Q: What surface of the target does the binder cover?

A: It covers the N-terminal strand and a neighboring helix of XkdF, a phage-like element PBSX protein from an uncultured Caudovirales phage. The structures and binding changes described here are all computed, and none is measured.

Q: The target is: MKIVEVTLDKKDIADIVHCAIEGGINYWGECRGYKWSEWYEPDPEKSYKTEHGEYNAEKLKELPDNYVYVQIKEDEDSVEPTRSPNTWVQIRKADIERGFALAFAKHPHLYQARDGEVDMDATGGEIIMQYAIFGELIYG

The starting 63-residue minibinder is: MSPSEIEVISEGPPSPEIREAARRIIKRVSRTSPKILVIYEPNYVVIRAGSRIYIIRDENALQ

How do they meet?

A: The binder's fourth strand pairs with target residues Lys2 to Val6, and its sheet lies across the target helix from Glu97 to Lys106. Each round is compared with the parent, the best design so far.

Q: The first round is Y44F/R52K/E59D. Binder Tyr44 rests on target Ala105 and hydrogen-bonds to its backbone, Arg52 grazes Glu5, Val6 and Thr7, and Glu59 touches Met1. Is the variant likely to be stickier?

A: Yes, likely stickier, and it becomes the parent. Phe44 gives up the hydrogen bond but lies against both Ala105 and Pro108. Lys52 makes a salt bridge with target Glu5 and a hydrogen bond to Thr7, while Asp59 bonds to the Met1 backbone. Any of the three replacements could be responsible.

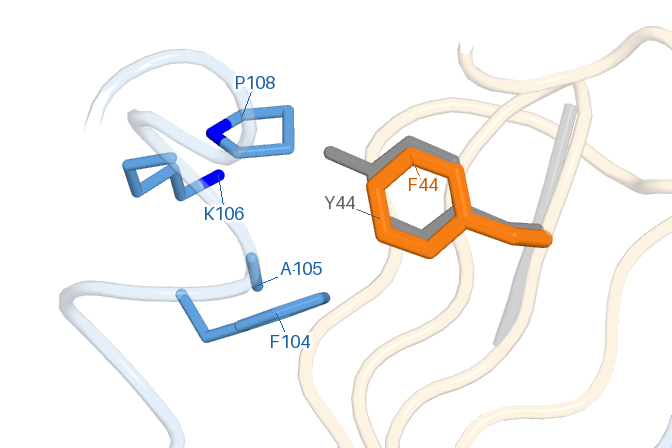
Y44F beside target Phe104, Ala105, Lys106 and Pro108, with the old side chain gray, the new one orange and target residues blue. Dashes in these pictures mark polar contacts in a single prediction; a bond that most other predictions lack is treated as absent in the text.

Q: Binder Arg57 pairs backbones with target Lys2 and lies close to its like charge. Does R57Y sacrifice predicted binding strength?

A: No, predicted strength is preserved, and the parent stays. Tyr57 keeps the pairing and touches Lys2 and Val4. Removing the like charge brings no clear gain, suggesting that the repulsion is mild.

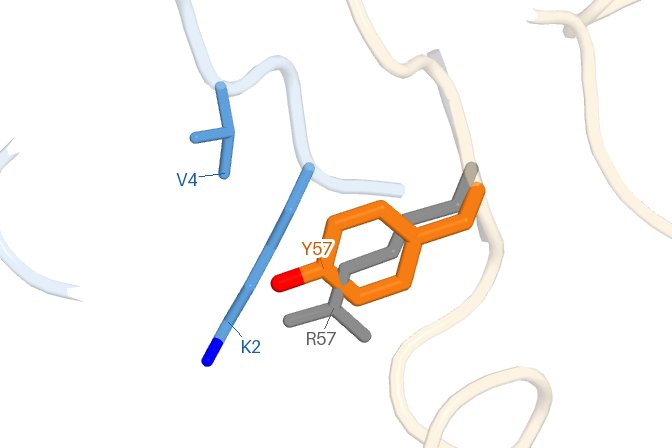
R57Y with target Lys2 and Val4.

Q: Consider K52T, at the binder lysine that bonds to target Glu5 and Thr7. Does it raise, lower or preserve modelled binding?

A: It preserves it, and Lys52 stays. Thr52 touches Glu5 and keeps the Thr7 hydrogen bond, while binder Ser51 gains bonds to target Lys93 and Glu97. The salt bridge seems dispensable, or its loss is offset.

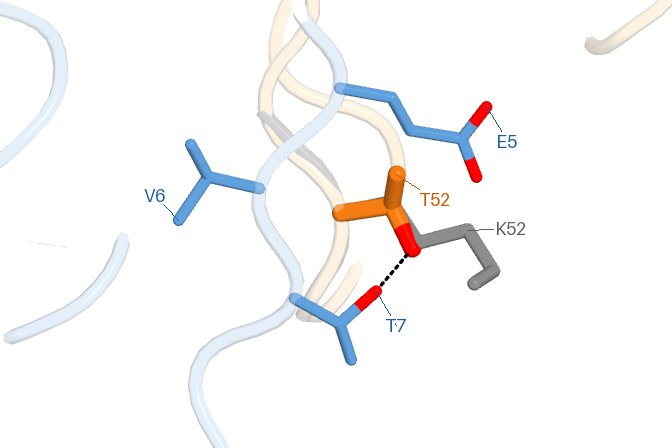
K52T with target Glu5, Val6 and Thr7.

Q: Ile25, in the binder's helix, leans on target Ile3. Is predicted binding enhanced by I25V?

A: No, it is essentially unaltered, and the parent stands. The shorter valine hardly reaches Ile3, so this contact probably contributes little.

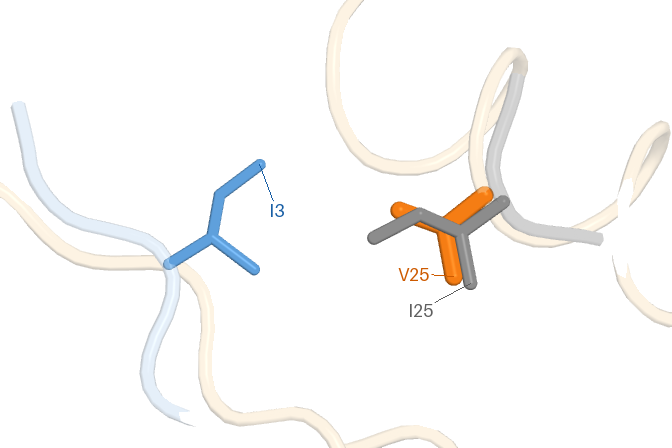
I25V with target Ile3.

Q: Tyr54, on the binder's pairing strand, lies against target Glu5. Is Y54N likely to make the binder stickier?

A: No, likely less sticky, so it is dropped. Asn54 hydrogen-bonds to Glu5 and binder Arg28 gains a salt bridge there, but Lys52 loses its bond to Thr7. The new polar contacts may not repay the loss of a broad ring, and asparagine generally suits strands less well.

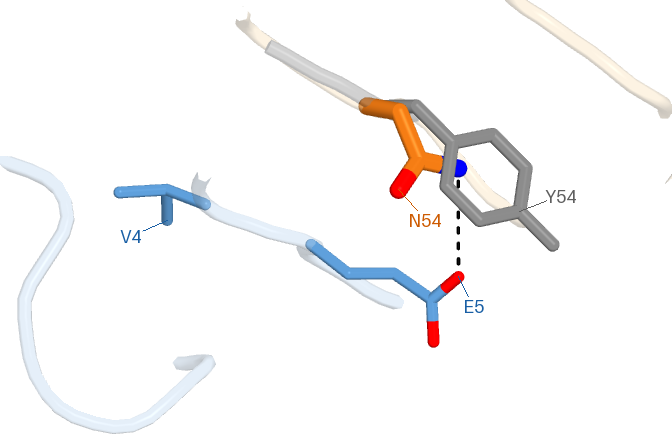
Y54N with target Val4 and Glu5.

Q: Binder Glu7 and Arg48 form salt bridges with target Arg98 and Glu97, respectively. Ile53 pairs with the Val6 backbone and touches Leu8 and Phe100. Does E7R/R48H/I53V sacrifice predicted strength?

A: Yes, predicted strength is sacrificed, and the parent stays. Arg7 finds no lasting contact, and binder Glu11 loses its bridge to target Lys106. His48 touches Ala94 and hydrogen-bonds to Glu97, while Val53 stays paired and meets Val6, Glu97, Phe100 and Ala101. Placing a positive charge near Arg98 may hurt, though this round cannot separate the causes.

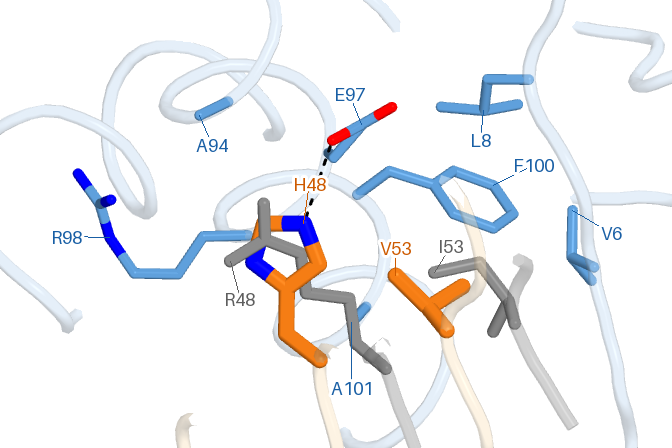
I53V and R48H with target Val6, Leu8, Ala94, Glu97, Arg98, Phe100 and Ala101.

Q: Consider S51I. Binder Ser51, in the loop before the pairing strand, makes a backbone hydrogen bond with target Leu8. Does the replacement raise, lower or preserve modelled binding?

A: It lowers it sharply and is discarded. Ile51 keeps that bond and adds contact with Thr7, so the contacts offer little explanation. Perhaps the loop needs a shape that a bulky, branched residue adopts poorly.

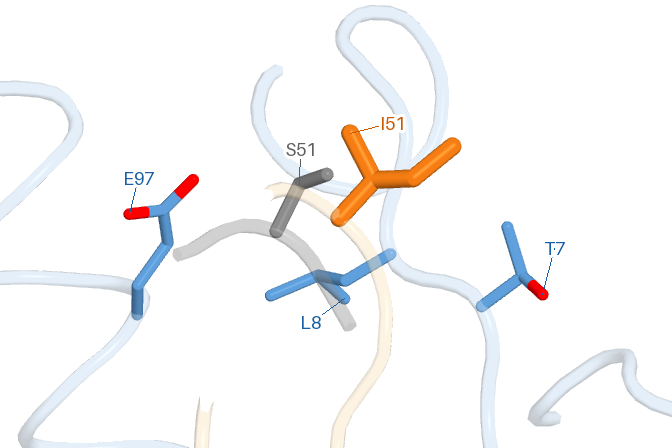
S51I with target Thr7, Leu8 and Glu97.

Q: Leu37, on the binder's second strand, meets target Leu102. Is predicted binding enhanced by L37H?

A: No, it is diminished, and Leu37 stays. His37 makes no stable contact, binder Ile39 leaves target Ala101, and the salt bridges from binder Glu7 and Glu11 disappear. A polar ring beside this hydrophobic patch may shift how the sheet sits on the helix.

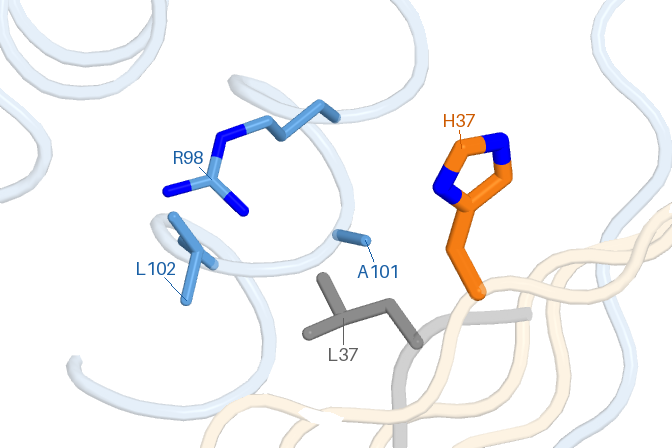
L37H with target Arg98, Ala101 and Leu102.

Q: Binder Glu41 forms a salt bridge with target Lys106. Is E41Q likely to make the binder stickier?

A: Yes, likely stickier, and this is the new parent. Gln41 trades the bridge for a hydrogen bond to the Ala105 backbone. Its amide can donate to a backbone carbonyl, which glutamate normally cannot, and that may be the advantage. Binder Glu11 still pairs with Lys106.

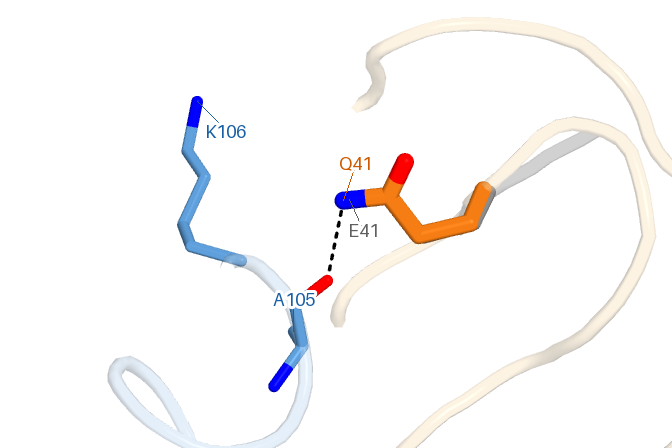
E41Q with target Ala105 and Lys106.

Q: Binder Glu17 touches target Met1, Ile25 touches Ile3, and Ile56 touches both. Does E17R/I25M/I56G sacrifice predicted strength?

A: Yes, a great deal of predicted strength is lost, and the variant is dropped. Met25 still reaches Ile3, but Arg17 and Gly56 only skim the target's N-terminus. Glycine is the natural suspect, since it removes a hydrophobic side chain and loosens a strand, but it is not tested alone.

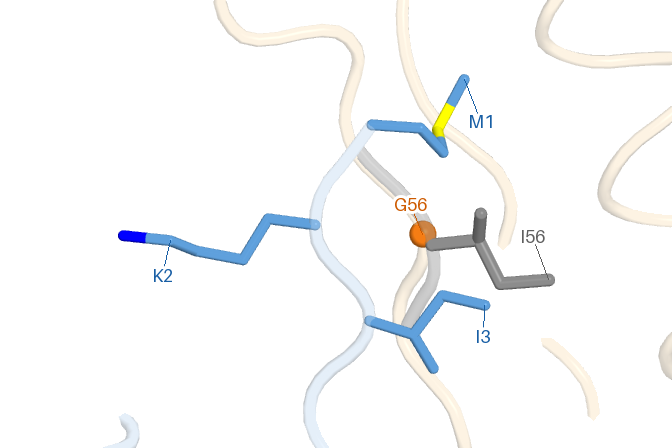
I56G with target Met1, Lys2 and Ile3.

Q: Consider I53V alone, at the binder residue that pairs with target Val6 and touches Leu8 and Phe100. Does it raise, lower or preserve modelled binding?

A: It preserves it, and the parent is unchanged. Val53 loses Leu8 but keeps Phe100 and the backbone bond, which appears sufficient. That points to E7R or R48H for the earlier decline.

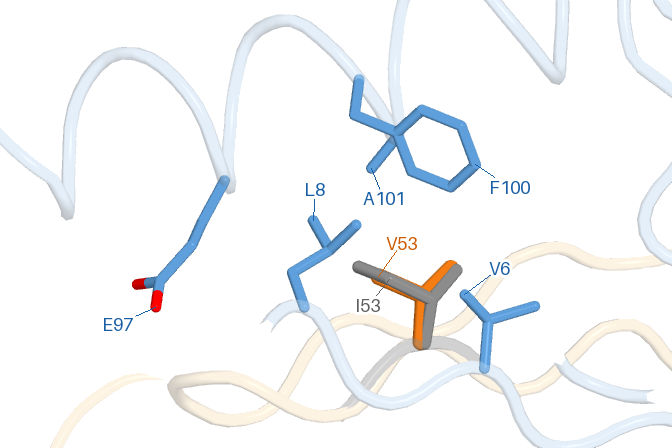
I53V with target Val6, Leu8, Glu97, Phe100 and Ala101.

Q: Binder Tyr54 still lies against target Glu5. Is predicted binding enhanced by Y54F?

A: No, it is essentially unaltered, so tyrosine stays. Phe54 makes the same contact. Together with the asparagine result, this suggests that the ring matters more than the hydroxyl.

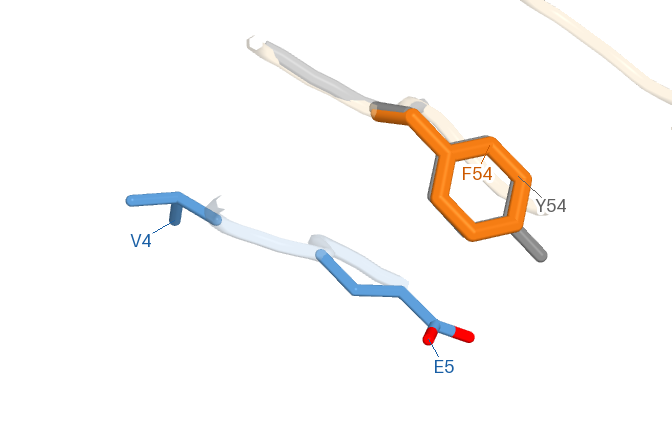
Y54F with target Val4 and Glu5.

Q: Binder Glu7 bridges to target Arg98, Ile18 touches Met1, and Ile56 covers Met1 and Ile3. Is E7D/I18V/I56R likely to make the binder stickier?

A: No, likely much less sticky, and it is set aside. Asp7 scarcely reaches Arg98, and both Val18 and binder Ala21 lose Met1. Arg56 touches Met1, Lys2 and Ile3, but brings a charge among hydrophobic groups and near a lysine. Any of these could contribute.

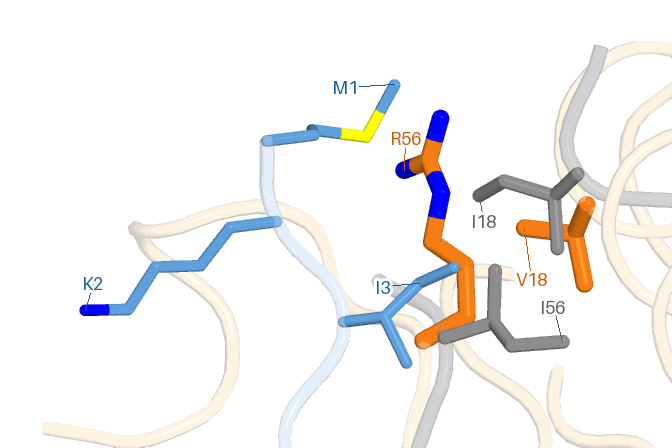
I56R and I18V with target Met1, Lys2 and Ile3.

Q: Binder Phe44 rests on target Ala105 and Pro108. Ile53 and Ile55 pair with Val6 and Val4, with Ile53 touching Leu8 and Phe100, and Ile55 touching Phe104. Does F44Q/I53V/I55K sacrifice predicted strength?

A: Yes, predicted strength falls steeply, and the parent stays. The variant has no reliable placement on the target, so its contacts are unknown. Since I53V alone is tolerated, the likelier cause is putting polar glutamine, charged lysine or both against a hydrophobic surface.

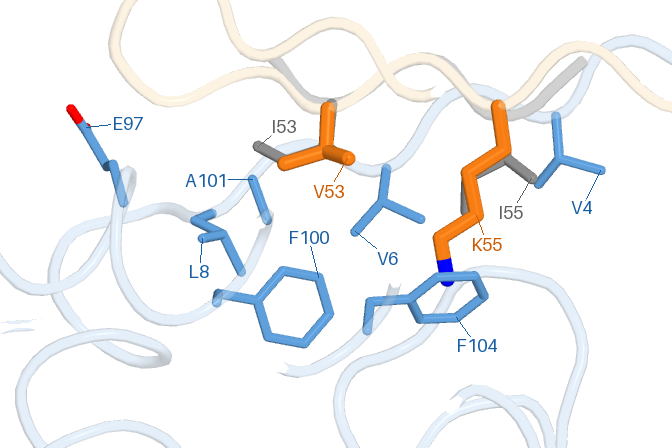
I53V and I55K, laid onto the parent's pose, with target Val4, Val6, Leu8, Glu97, Phe100, Ala101 and Phe104.

Q: Consider E7G/F44L/Y54L. Binder Glu7 bridges to target Arg98, Phe44 meets Ala105 and Pro108, and Tyr54 meets Glu5. Does the variant raise, lower or preserve modelled binding?

A: It lowers it greatly and is not kept. Gly7 loses the bridge, and binder Gln41 loses its hydrogen bond to Ala105. Both leucines keep their predecessors' partners, though perhaps with a poorer fit than the rings. Glycine may also weaken the binder's first strand, so the cause remains open.

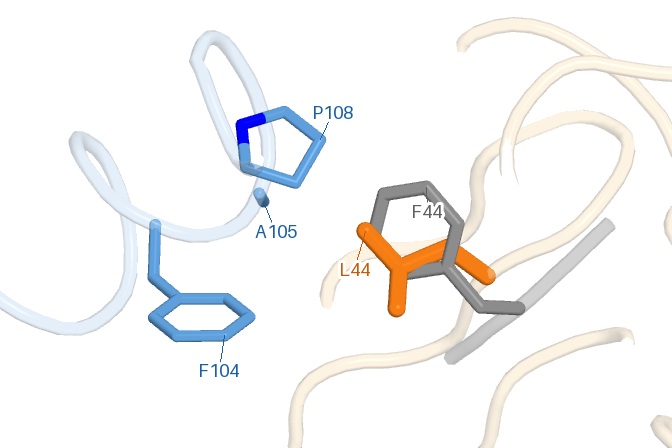
F44L with target Phe104, Ala105 and Pro108.

Q: Arg48, on the binder's third strand, forms a salt bridge with target Glu97. Is predicted binding enhanced by R48Q?

A: Yes, it is enhanced, and the variant becomes the parent. Gln48 lies against Glu97 and Ala101. Binder Val46 now reaches target Phe104, Lys52 settles against Thr7, and the Ser51 backbone bonds to Glu97. A smaller, neutral residue may let the sheet sit closer, although histidine here comes with a decline in a combined variant.

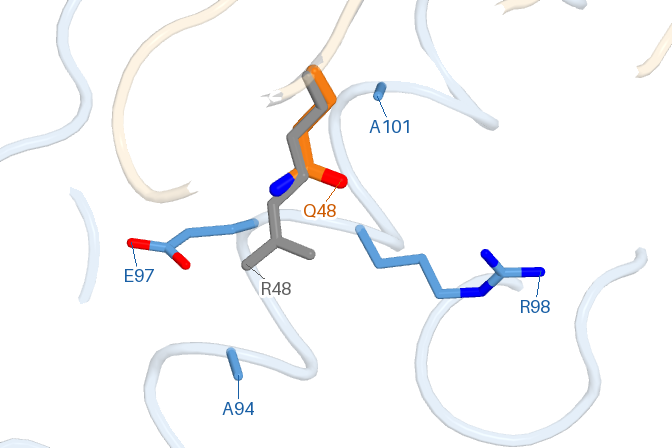
R48Q with target Ala94, Glu97, Arg98 and Ala101.

Q: Ala21, in the binder's helix, touches target Met1. Is A21P likely to make the binder stickier?

A: No, likely less sticky, so alanine stays. Pro21 still touches Met1, but binder Glu17 and Ile18 no longer do. Proline lacks the backbone hydrogen that a helix uses, and probably distorts this one.

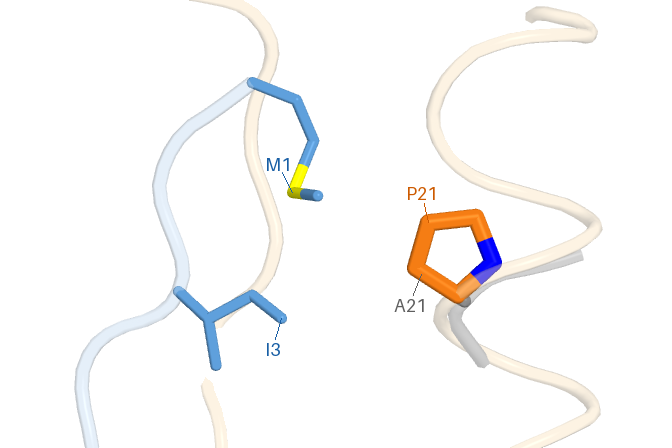
A21P with target Met1 and Ile3.

Q: Which design comes out best?

A: The one carrying E41Q/Y44F/R48Q/R52K/E59D. It has a confidently modelled interface and is predicted to bind far better than the start.

Its sequence is: MSPSEIEVISEGPPSPEIREAARRIIKRVSRTSPKILVIYQPNFVVIQAGSKIYIIRDDNALQ

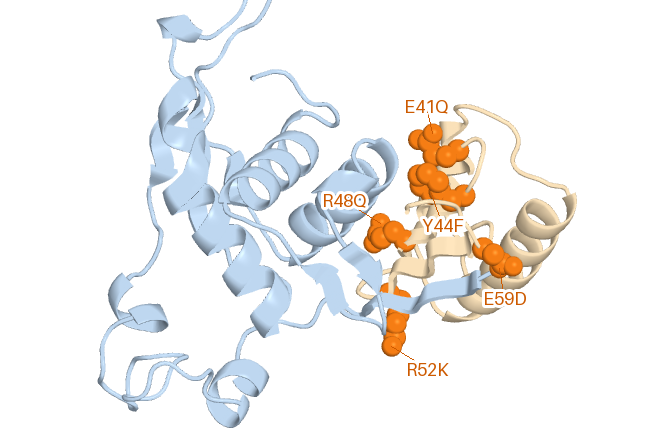
The final complex, with the target pale blue, the binder pale orange and side chains that differ from the start as orange spheres.

Q: What does this target want from a binder?

A: The predictions favor a strand paired with the target's N-terminal strand, flanked by hydrophobic side chains. Binder Ile53 and Ile55 meet target Phe100 and Phe104, with valine tolerated at 53, and Ile56 covers Met1 and Ile3. Leu37, Ile39, Phe44 and Val46 cover the target helix from Ala101 to Pro108. An aromatic ring suits binder position 54, and serine suits 51 far better than isoleucine.

At binder positions 41 and 48, neutral glutamine is favored over the original salt-bridging residues. Glu7, opposite target Arg98, looks worth keeping, though it is only replaced in combinations. Positions 25, 52 and 57 show some latitude.

The predictions disfavor histidine at 37, asparagine at 54 and proline at 21. With less certainty, because the evidence comes from combined replacements, they also disfavor glycine in the strands and polar or charged residues at 44, 55 and 56.